User: The target is a DUF2969 domain-containing protein from Limosilactobacillus. Its site sets a strand beside a helix and mixes greasy side chains with charged ones, so a binder has to cover the former without stranding the latter away from water. How does a nanobody manage that?

Target: MSKKDKKVEVSVKDIERHNQPVQQIFIGDRLIGEVVTDNERFKAMLISNQSEFYVRSQEEGLEIVLQQYHLHQH

Starting nanobody: EVQLVESGGGLVQPGRSLTLSCAASGFTDSDSFSGWYRQAPGKQRELVAAIYGDLVFYADSVKGRFTISRDNAKNSIYLQMNSLRPEDTALYYCARARYYGPGAGTVWGQGTQVTVSS

Backbone model:
Amino acid sequence: MSKKDKKVEVSVKDIERHNQPVQQIFIGDRLIGEVVTDNERFKAMLISNQSEFYVRSQEEGLEIVLQQYHLHQH
Amino acid sequence: EVQLVESGGGLVQPGRSLTLSCAASGFTDSDSFSGWYRQAPGKQRELVAAIYGDLVFYADSVKGRFTISRDNAKNSIYLQMNSLRPEDTALYYCARARYYGPGAGTVWGQGTQVTVSS
């Protein structure tokens, strides 16, 4: 492991809620965001401030969650 | 003017390693969400690994085998691929977010082919 480059591993857990796929995004045990499927669209949701972003894919949702998480660290 | 250029793909035997490189030019942001995606024939493109600041993500199928890294001095990201399997065969794309200015959005490279076959 690199001492100079502390890396924070993000993990994803796929669950189902009300018959809809939900991708939960974690750092360790802490949920930081979710990407839900909604009528052929996706919605990315930030846990810290309840922000919501409509996106075109689960990957774009992950991008937004990580981007927003990183920006709010400063 | 913004550009991503991938390199390092090739034909390798199962169990071998490859390092993919992605050199960025023309970006004004010092750091932005970057990732490696792959697409096999007849399959949907999938995110393989991503990096932004200290945050890294790996798809379950590559955890423990692939490592994403960034060299800010060279404005480049890399994907170290170890223990390659035939199912890793795909066209690998580098992608990087652009946050400001005209053309904001995700910039994609042209792709580099990785083929794992005995």

Expert: Every structure here, and every gain, loss or tie in binding, is computed rather than measured. Numbering runs sequentially along each chain, not by an antibody scheme.

At the start, the binder's CDR2 pairs backbone to backbone with the target strand at V8 and V10. Binder F33, Y52 and A97 lie against the helix, while L55 and F57 reach both elements. This design is the current lead.

User: If D31→N and Y52→H are made together, does binding suffer?

Expert: Yes, binding is predicted to suffer. In the lead, binder D31 in CDR1 only grazes target H70, while Y52 in CDR2 covers target L66, Q67 and H70. The smaller histidine may cover that patch less well, but the variant cannot be placed reliably, and neither mutation is tested alone.

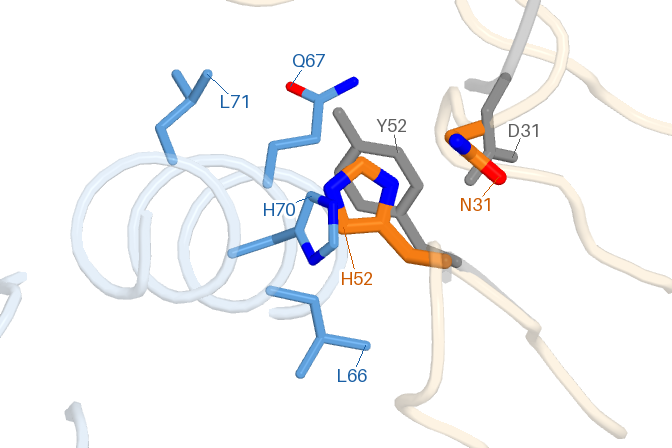
Y52→H and D31→N near target L66, Q67 and H70, with old side chains gray, new ones orange and target residues blue. Throughout, dashed lines are the polar contacts of just the one model drawn; some don't hold up in repeat predictions, and the text doesn't count them.

User: Would V56→N with A97→Y hurt how the binder sticks?

Expert: Yes, it's predicted to hurt badly. Binder V56 in CDR2 rests against target K7 and E9 and pairs with the strand, while A97 in CDR3 meets target E63. Asparagine favors strands less than valine, and tyrosine could crowd the helix. With no dependable pose, both remain guesses.

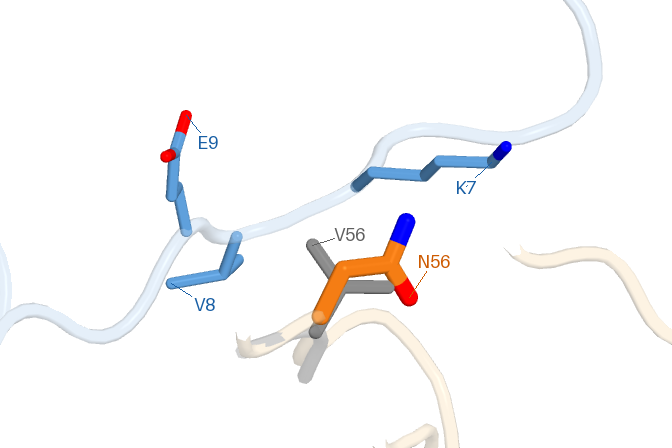
V56→N, laid onto the earlier design's pose, beside target K7, V8 and E9.

User: Does the variant with Y52→R and T106→Y bind more tightly than the current lead?

Expert: No, far less tightly, by prediction. Binder Y52 gives up its ring on the helix for a flexible, charged chain, and T106 in CDR3, which just brushes target E63, grows much larger. The new arrangement is too uncertain to show which change matters.

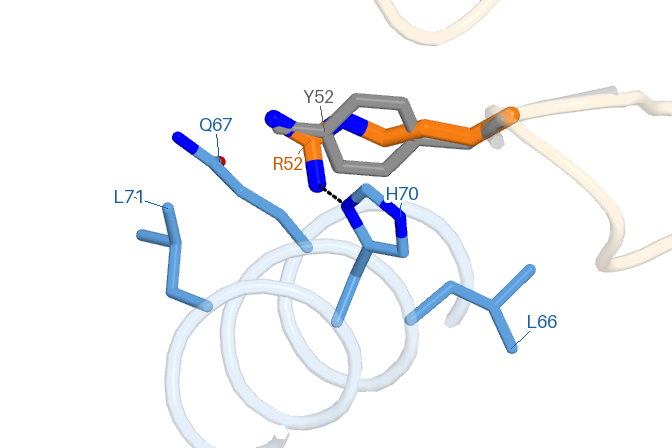
Y52→R beside target L66, Q67, H70 and L71.

User: Given Y52→W and A97→L, would the binder hold on more firmly?

Expert: No, it is expected to hold much less firmly. Both mutations enlarge side chains already touching the target helix, so crowding is plausible, though no trustworthy pose confirms it. All three replacements of binder Y52 come with a second mutation, so its own importance is unproven.

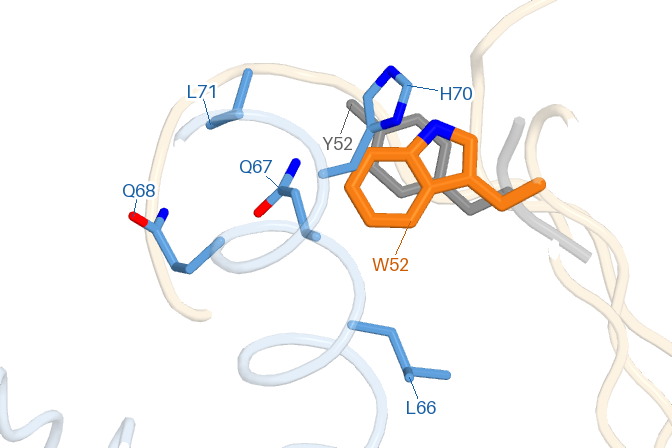
Y52→W beside target L66, Q67 and H70.

User: With F57→V and T106→F, does binding suffer?

Expert: No, predicted binding actually improves greatly, and this design becomes the current lead. Where threonine scarcely reaches target E63, binder F106 lies across target E59, E60 and E63. Glutamates have nonpolar stems that a ring can cover while their charged tips stay wet.

In CDR2, binder F57 touches target V10, V12 and L62, whereas valine keeps only V10. The binder's framework fills in: L47 takes up target V12 and L62, and R45 forms a salt bridge with target E59. The smaller residue may let the framework settle closer, but the gain belongs to the pair.

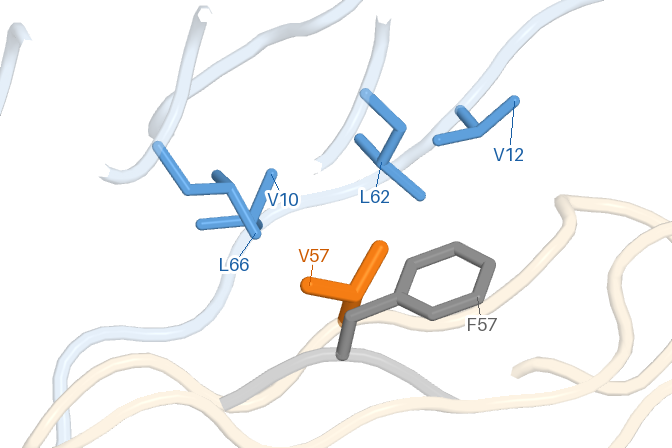
F57→V among target V10, V12, L62 and L66.

User: Would L55→V hurt the binder's grip?

Expert: No, the prediction shows no real effect, so the lead stands. Binder L55 in CDR2 touches target V8, V10, L66, Y69 and H70. Valine loses V8 and Y69 but keeps the others, which apparently suffices.

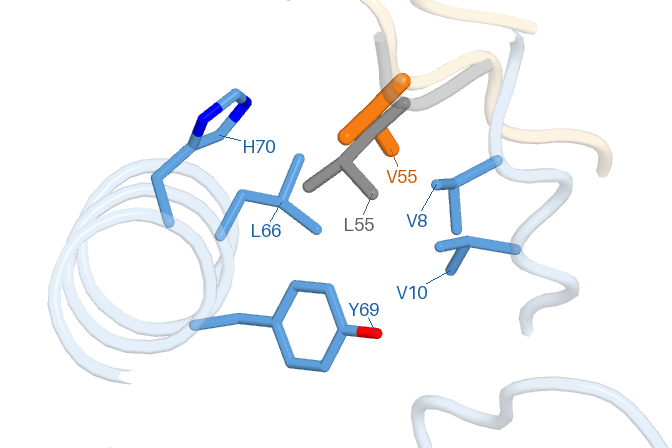
L55→V among target V8, V10, L66, Y69 and H70.

User: Does the F33→R variant bind more tightly than the current lead?

Expert: No, its modelled binding is far weaker. Binder F33 in CDR1 sits on target L62, E63 and L66, and arginine retains only E63. Putting a charge beside two leucines is probably costly. Binder R70 also ends up near target K7, bringing like charges together.

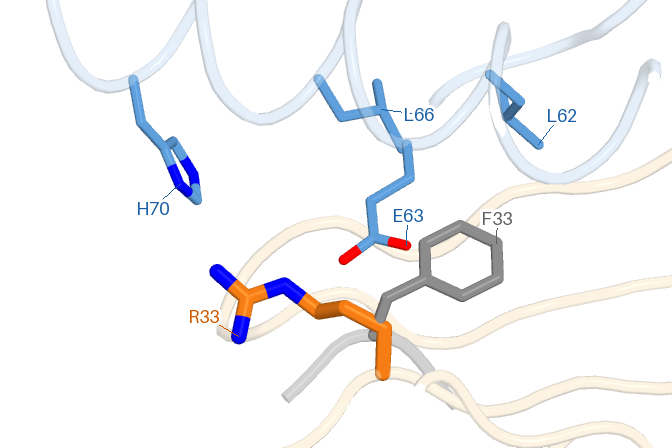
F33→R beside target L62, E63 and L66.

User: With F106→R, would the binder hold more firmly?

Expert: No, far less firmly, according to the prediction. Arginine makes a salt bridge with target E63 but gives up the ring's contact across target E59, E60 and E63. An exposed ion pair competes with water, and here it seems a poor trade for broad packing, however acidic the patch.

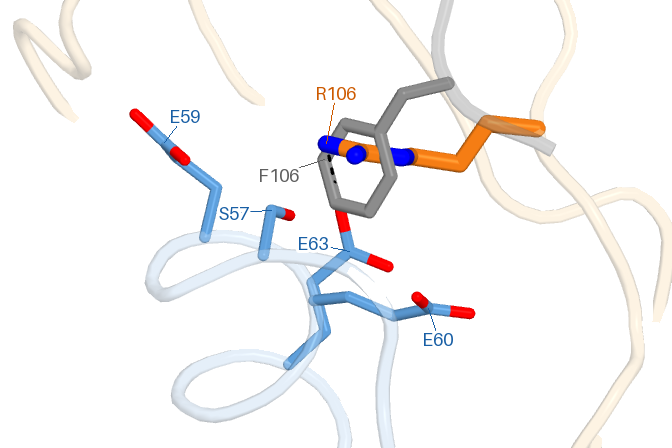
F106→R beside target E59, E60 and E63.

User: If L55→V is combined with V56→H, does binding suffer?

Expert: No, it is predicted to hold steady, and neither mutation is kept. Binder V55 touches only target V10 and H70. Binder H56 loses target E9, and G53 loses a hydrogen bond to target K7. The backbone bonds from position 56 to target V8 and V10 survive, which may explain the tolerance.

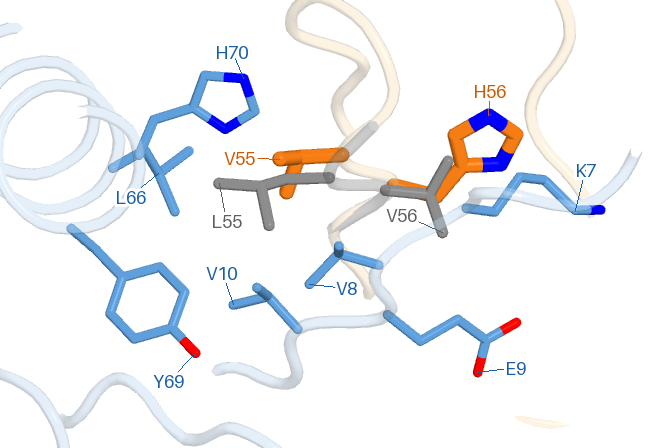
L55→V and V56→H with target K7 to V10, L66, Y69 and H70.

User: Would Y58→E hurt how it sticks?

Expert: Yes, it's predicted to hurt severely. Binder Y58 in CDR2 leans on target E9 and makes backbone hydrogen bonds with target V10 and V12. Glutamate merely skims V10, the binder shifts, and its G53 and V56 lose contacts with target K7 and E9, respectively. Repulsion from E9, along with the missing ring, plausibly loosens the strand pairing.

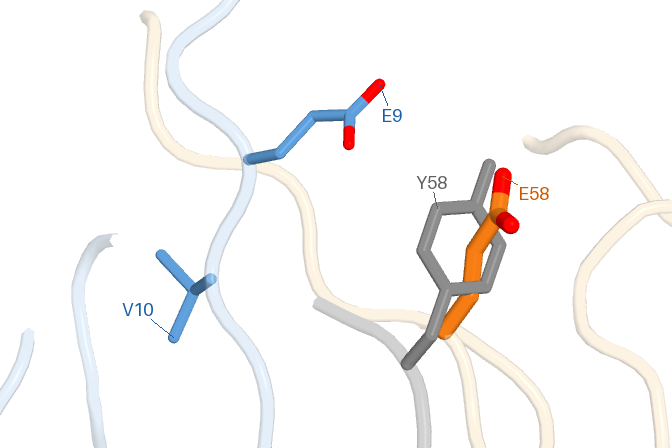
Y58→E beside target E9 and V10.

User: Does the L55→Y variant bind more tightly than the current lead?

Expert: Yes, more tightly in the prediction, and it becomes the current lead, carrying V57 and F106 along. Tyrosine keeps leucine's contacts with target V8, V10, Y69 and H70 and adds a hydrogen bond to H70. Both it and binder F33 lose target L66. A ring with a polar tip seems well suited to a greasy pocket edged by histidine.

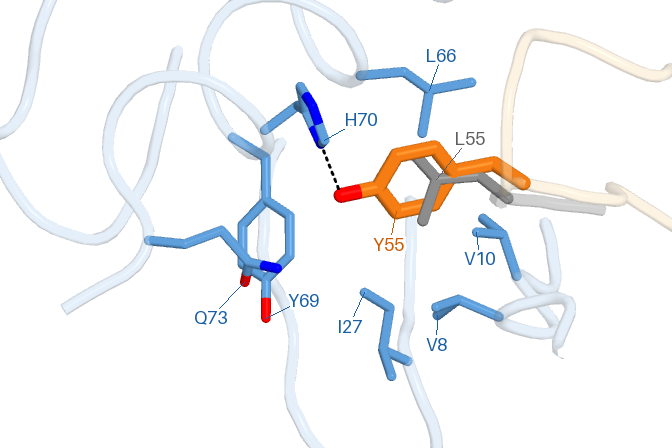
L55→Y among target V8, V10, L66, Y69 and H70.

User: Given D54→G, would the binder hold on more firmly?

Expert: No, the computed hold is about as firm as before, so aspartate stays. Either residue at this CDR2 position bonds to target V8 through the backbone, suggesting that the side chain contributes little.

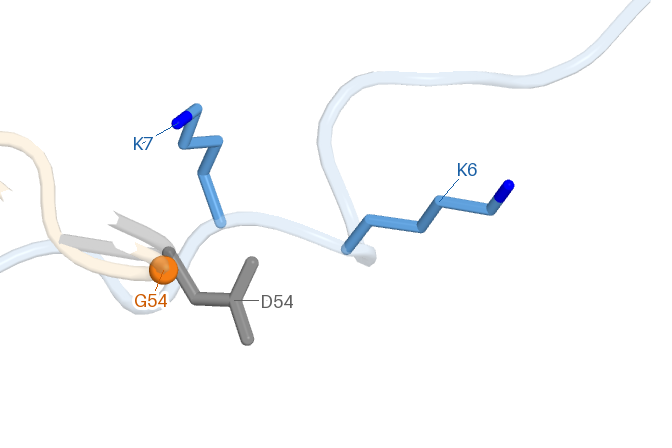
D54→G near target K6 and K7.

User: If Y99→G and F106→L are made, does binding suffer?

Expert: Yes, it is expected to suffer. Binder Y99 in CDR3 presses against target E63 and hydrogen-bonds to it, while glycine hardly reaches target E63 and Q67. Binder L106 still meets the same three glutamates, and several other contacts rearrange. Losing the tyrosine is a likely cost, but the smaller leucine may contribute too.

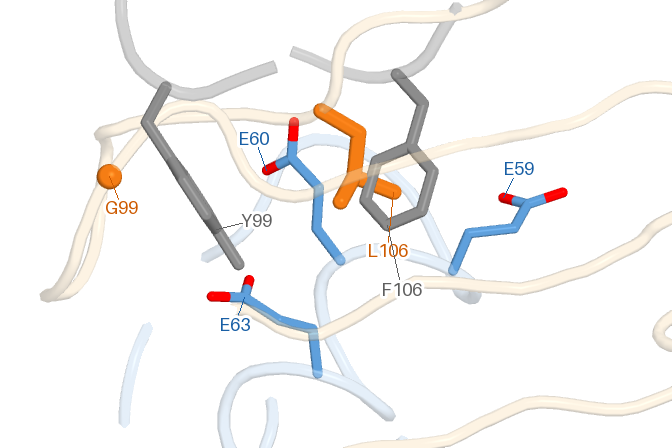
F106→L and Y99→G beside target E59, E60 and E63.

User: Would F33→N hurt binding?

Expert: No, likely no real effect on predicted binding, and the lead keeps F33. Asparagine trades packing against target L62 and E63 for a hydrogen bond to E63. Binder Y52 picks up target L62 and the backbone of E59 while leaving Q67, and binder L47 loses target V12 and L62. The ring thus looks replaceable when neighbors compensate, perhaps more easily around a small neutral residue than around arginine.

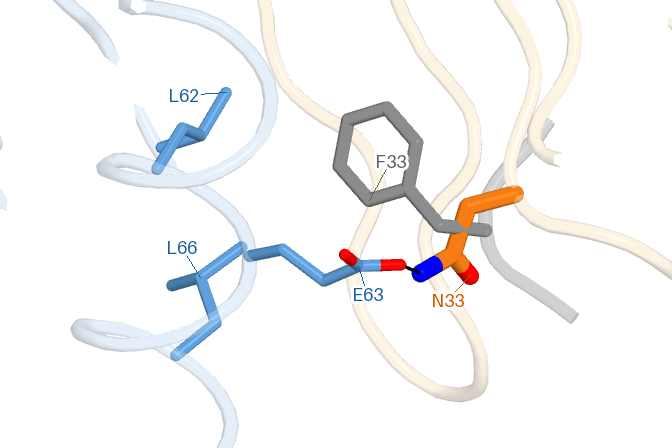
F33→N beside target L62, E63 and L66.

User: Does the V56→I variant bind more tightly than the current lead?

Expert: No, about as tightly, as modelled, so valine stays. Isoleucine, also branched and comfortable in strands, keeps the contacts with target K7 and E9 and the backbone bonds to V8 and V10. Binder Y55 gains target L66 without evident benefit.

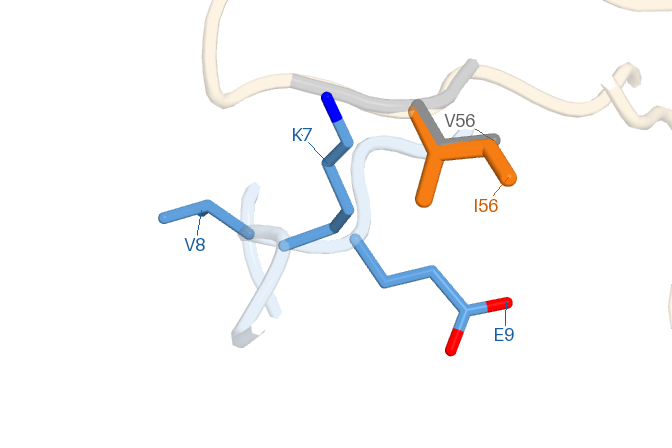
V56→I beside target K7, V8 and E9.

User: With Y55→W, would the binder hold more firmly?

Expert: No, it is predicted to hold less firmly. Tryptophan touches everything tyrosine does, plus target I27 and L66, but loses the hydrogen bond to target H70. Extra contact apparently cannot make up for that bond, or the larger ring fits less comfortably.

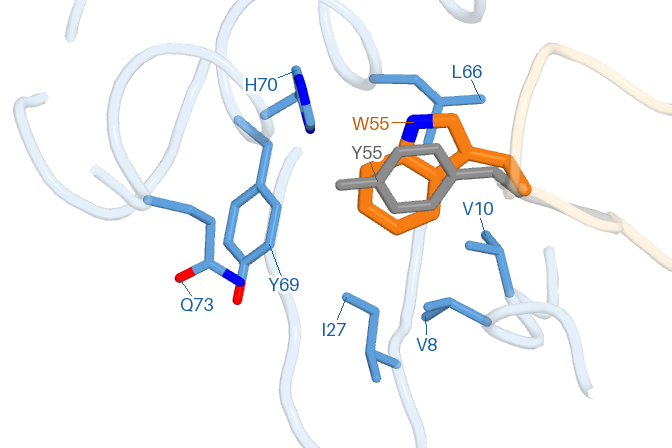
Y55→W among target V8, V10, I27, L66, Y69 and H70.

User: Which design is best overall?

Expert: The one carrying L55→Y, F57→V and T106→F. Its predicted binding is far better than the starting design's, and its interface is modelled with confidence.

Final nanobody: EVQLVESGGGLVQPGRSLTLSCAASGFTDSDSFSGWYRQAPGKQRELVAAIYGDYVVYADSVKGRFTISRDNAKNSIYLQMNSLRPEDTALYYCARARYYGPGAGFVWGQGTQVTVSS

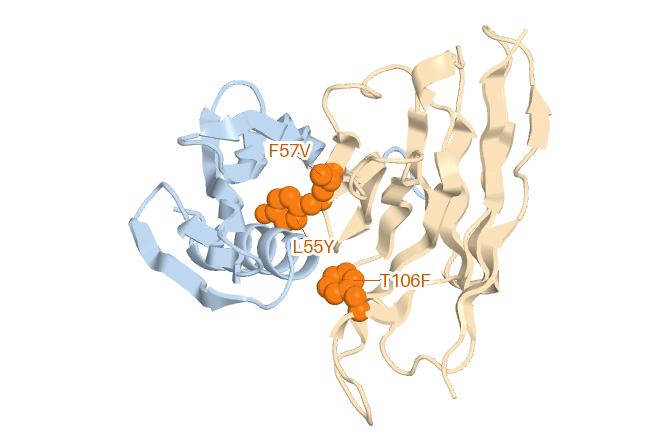
The whole final complex, with the target pale blue, the binder pale orange and side chains that differ from the start as orange spheres.

User: What does this target want from a binder?

Expert: The predictions favor backbone pairing with target V8, V10 and V12, supplied by binder positions 54, 56, 58 and 60. Position 54 tolerates glycine, and 56 accepts isoleucine or, alongside V55, histidine. At 58, beside target E9, tyrosine is strongly favored over glutamate.

Between strand and helix, they favor tyrosine at binder position 55, combining packing with a hydrogen bond to target H70. Over the helix's glutamates they favor phenylalanine at 106, paired with a small valine at 57 on the strand side. Binder Y52 and Y99 also cover the helix and look worth keeping, though that evidence comes from double mutations. Position 33 accepts phenylalanine or asparagine.

The predictions disfavor arginine at binder position 33 or 106, tryptophan at 55 and, less certainly, bulk at 97. On this acidic helix, they reward well-fitted neutral side chains over added positive charge.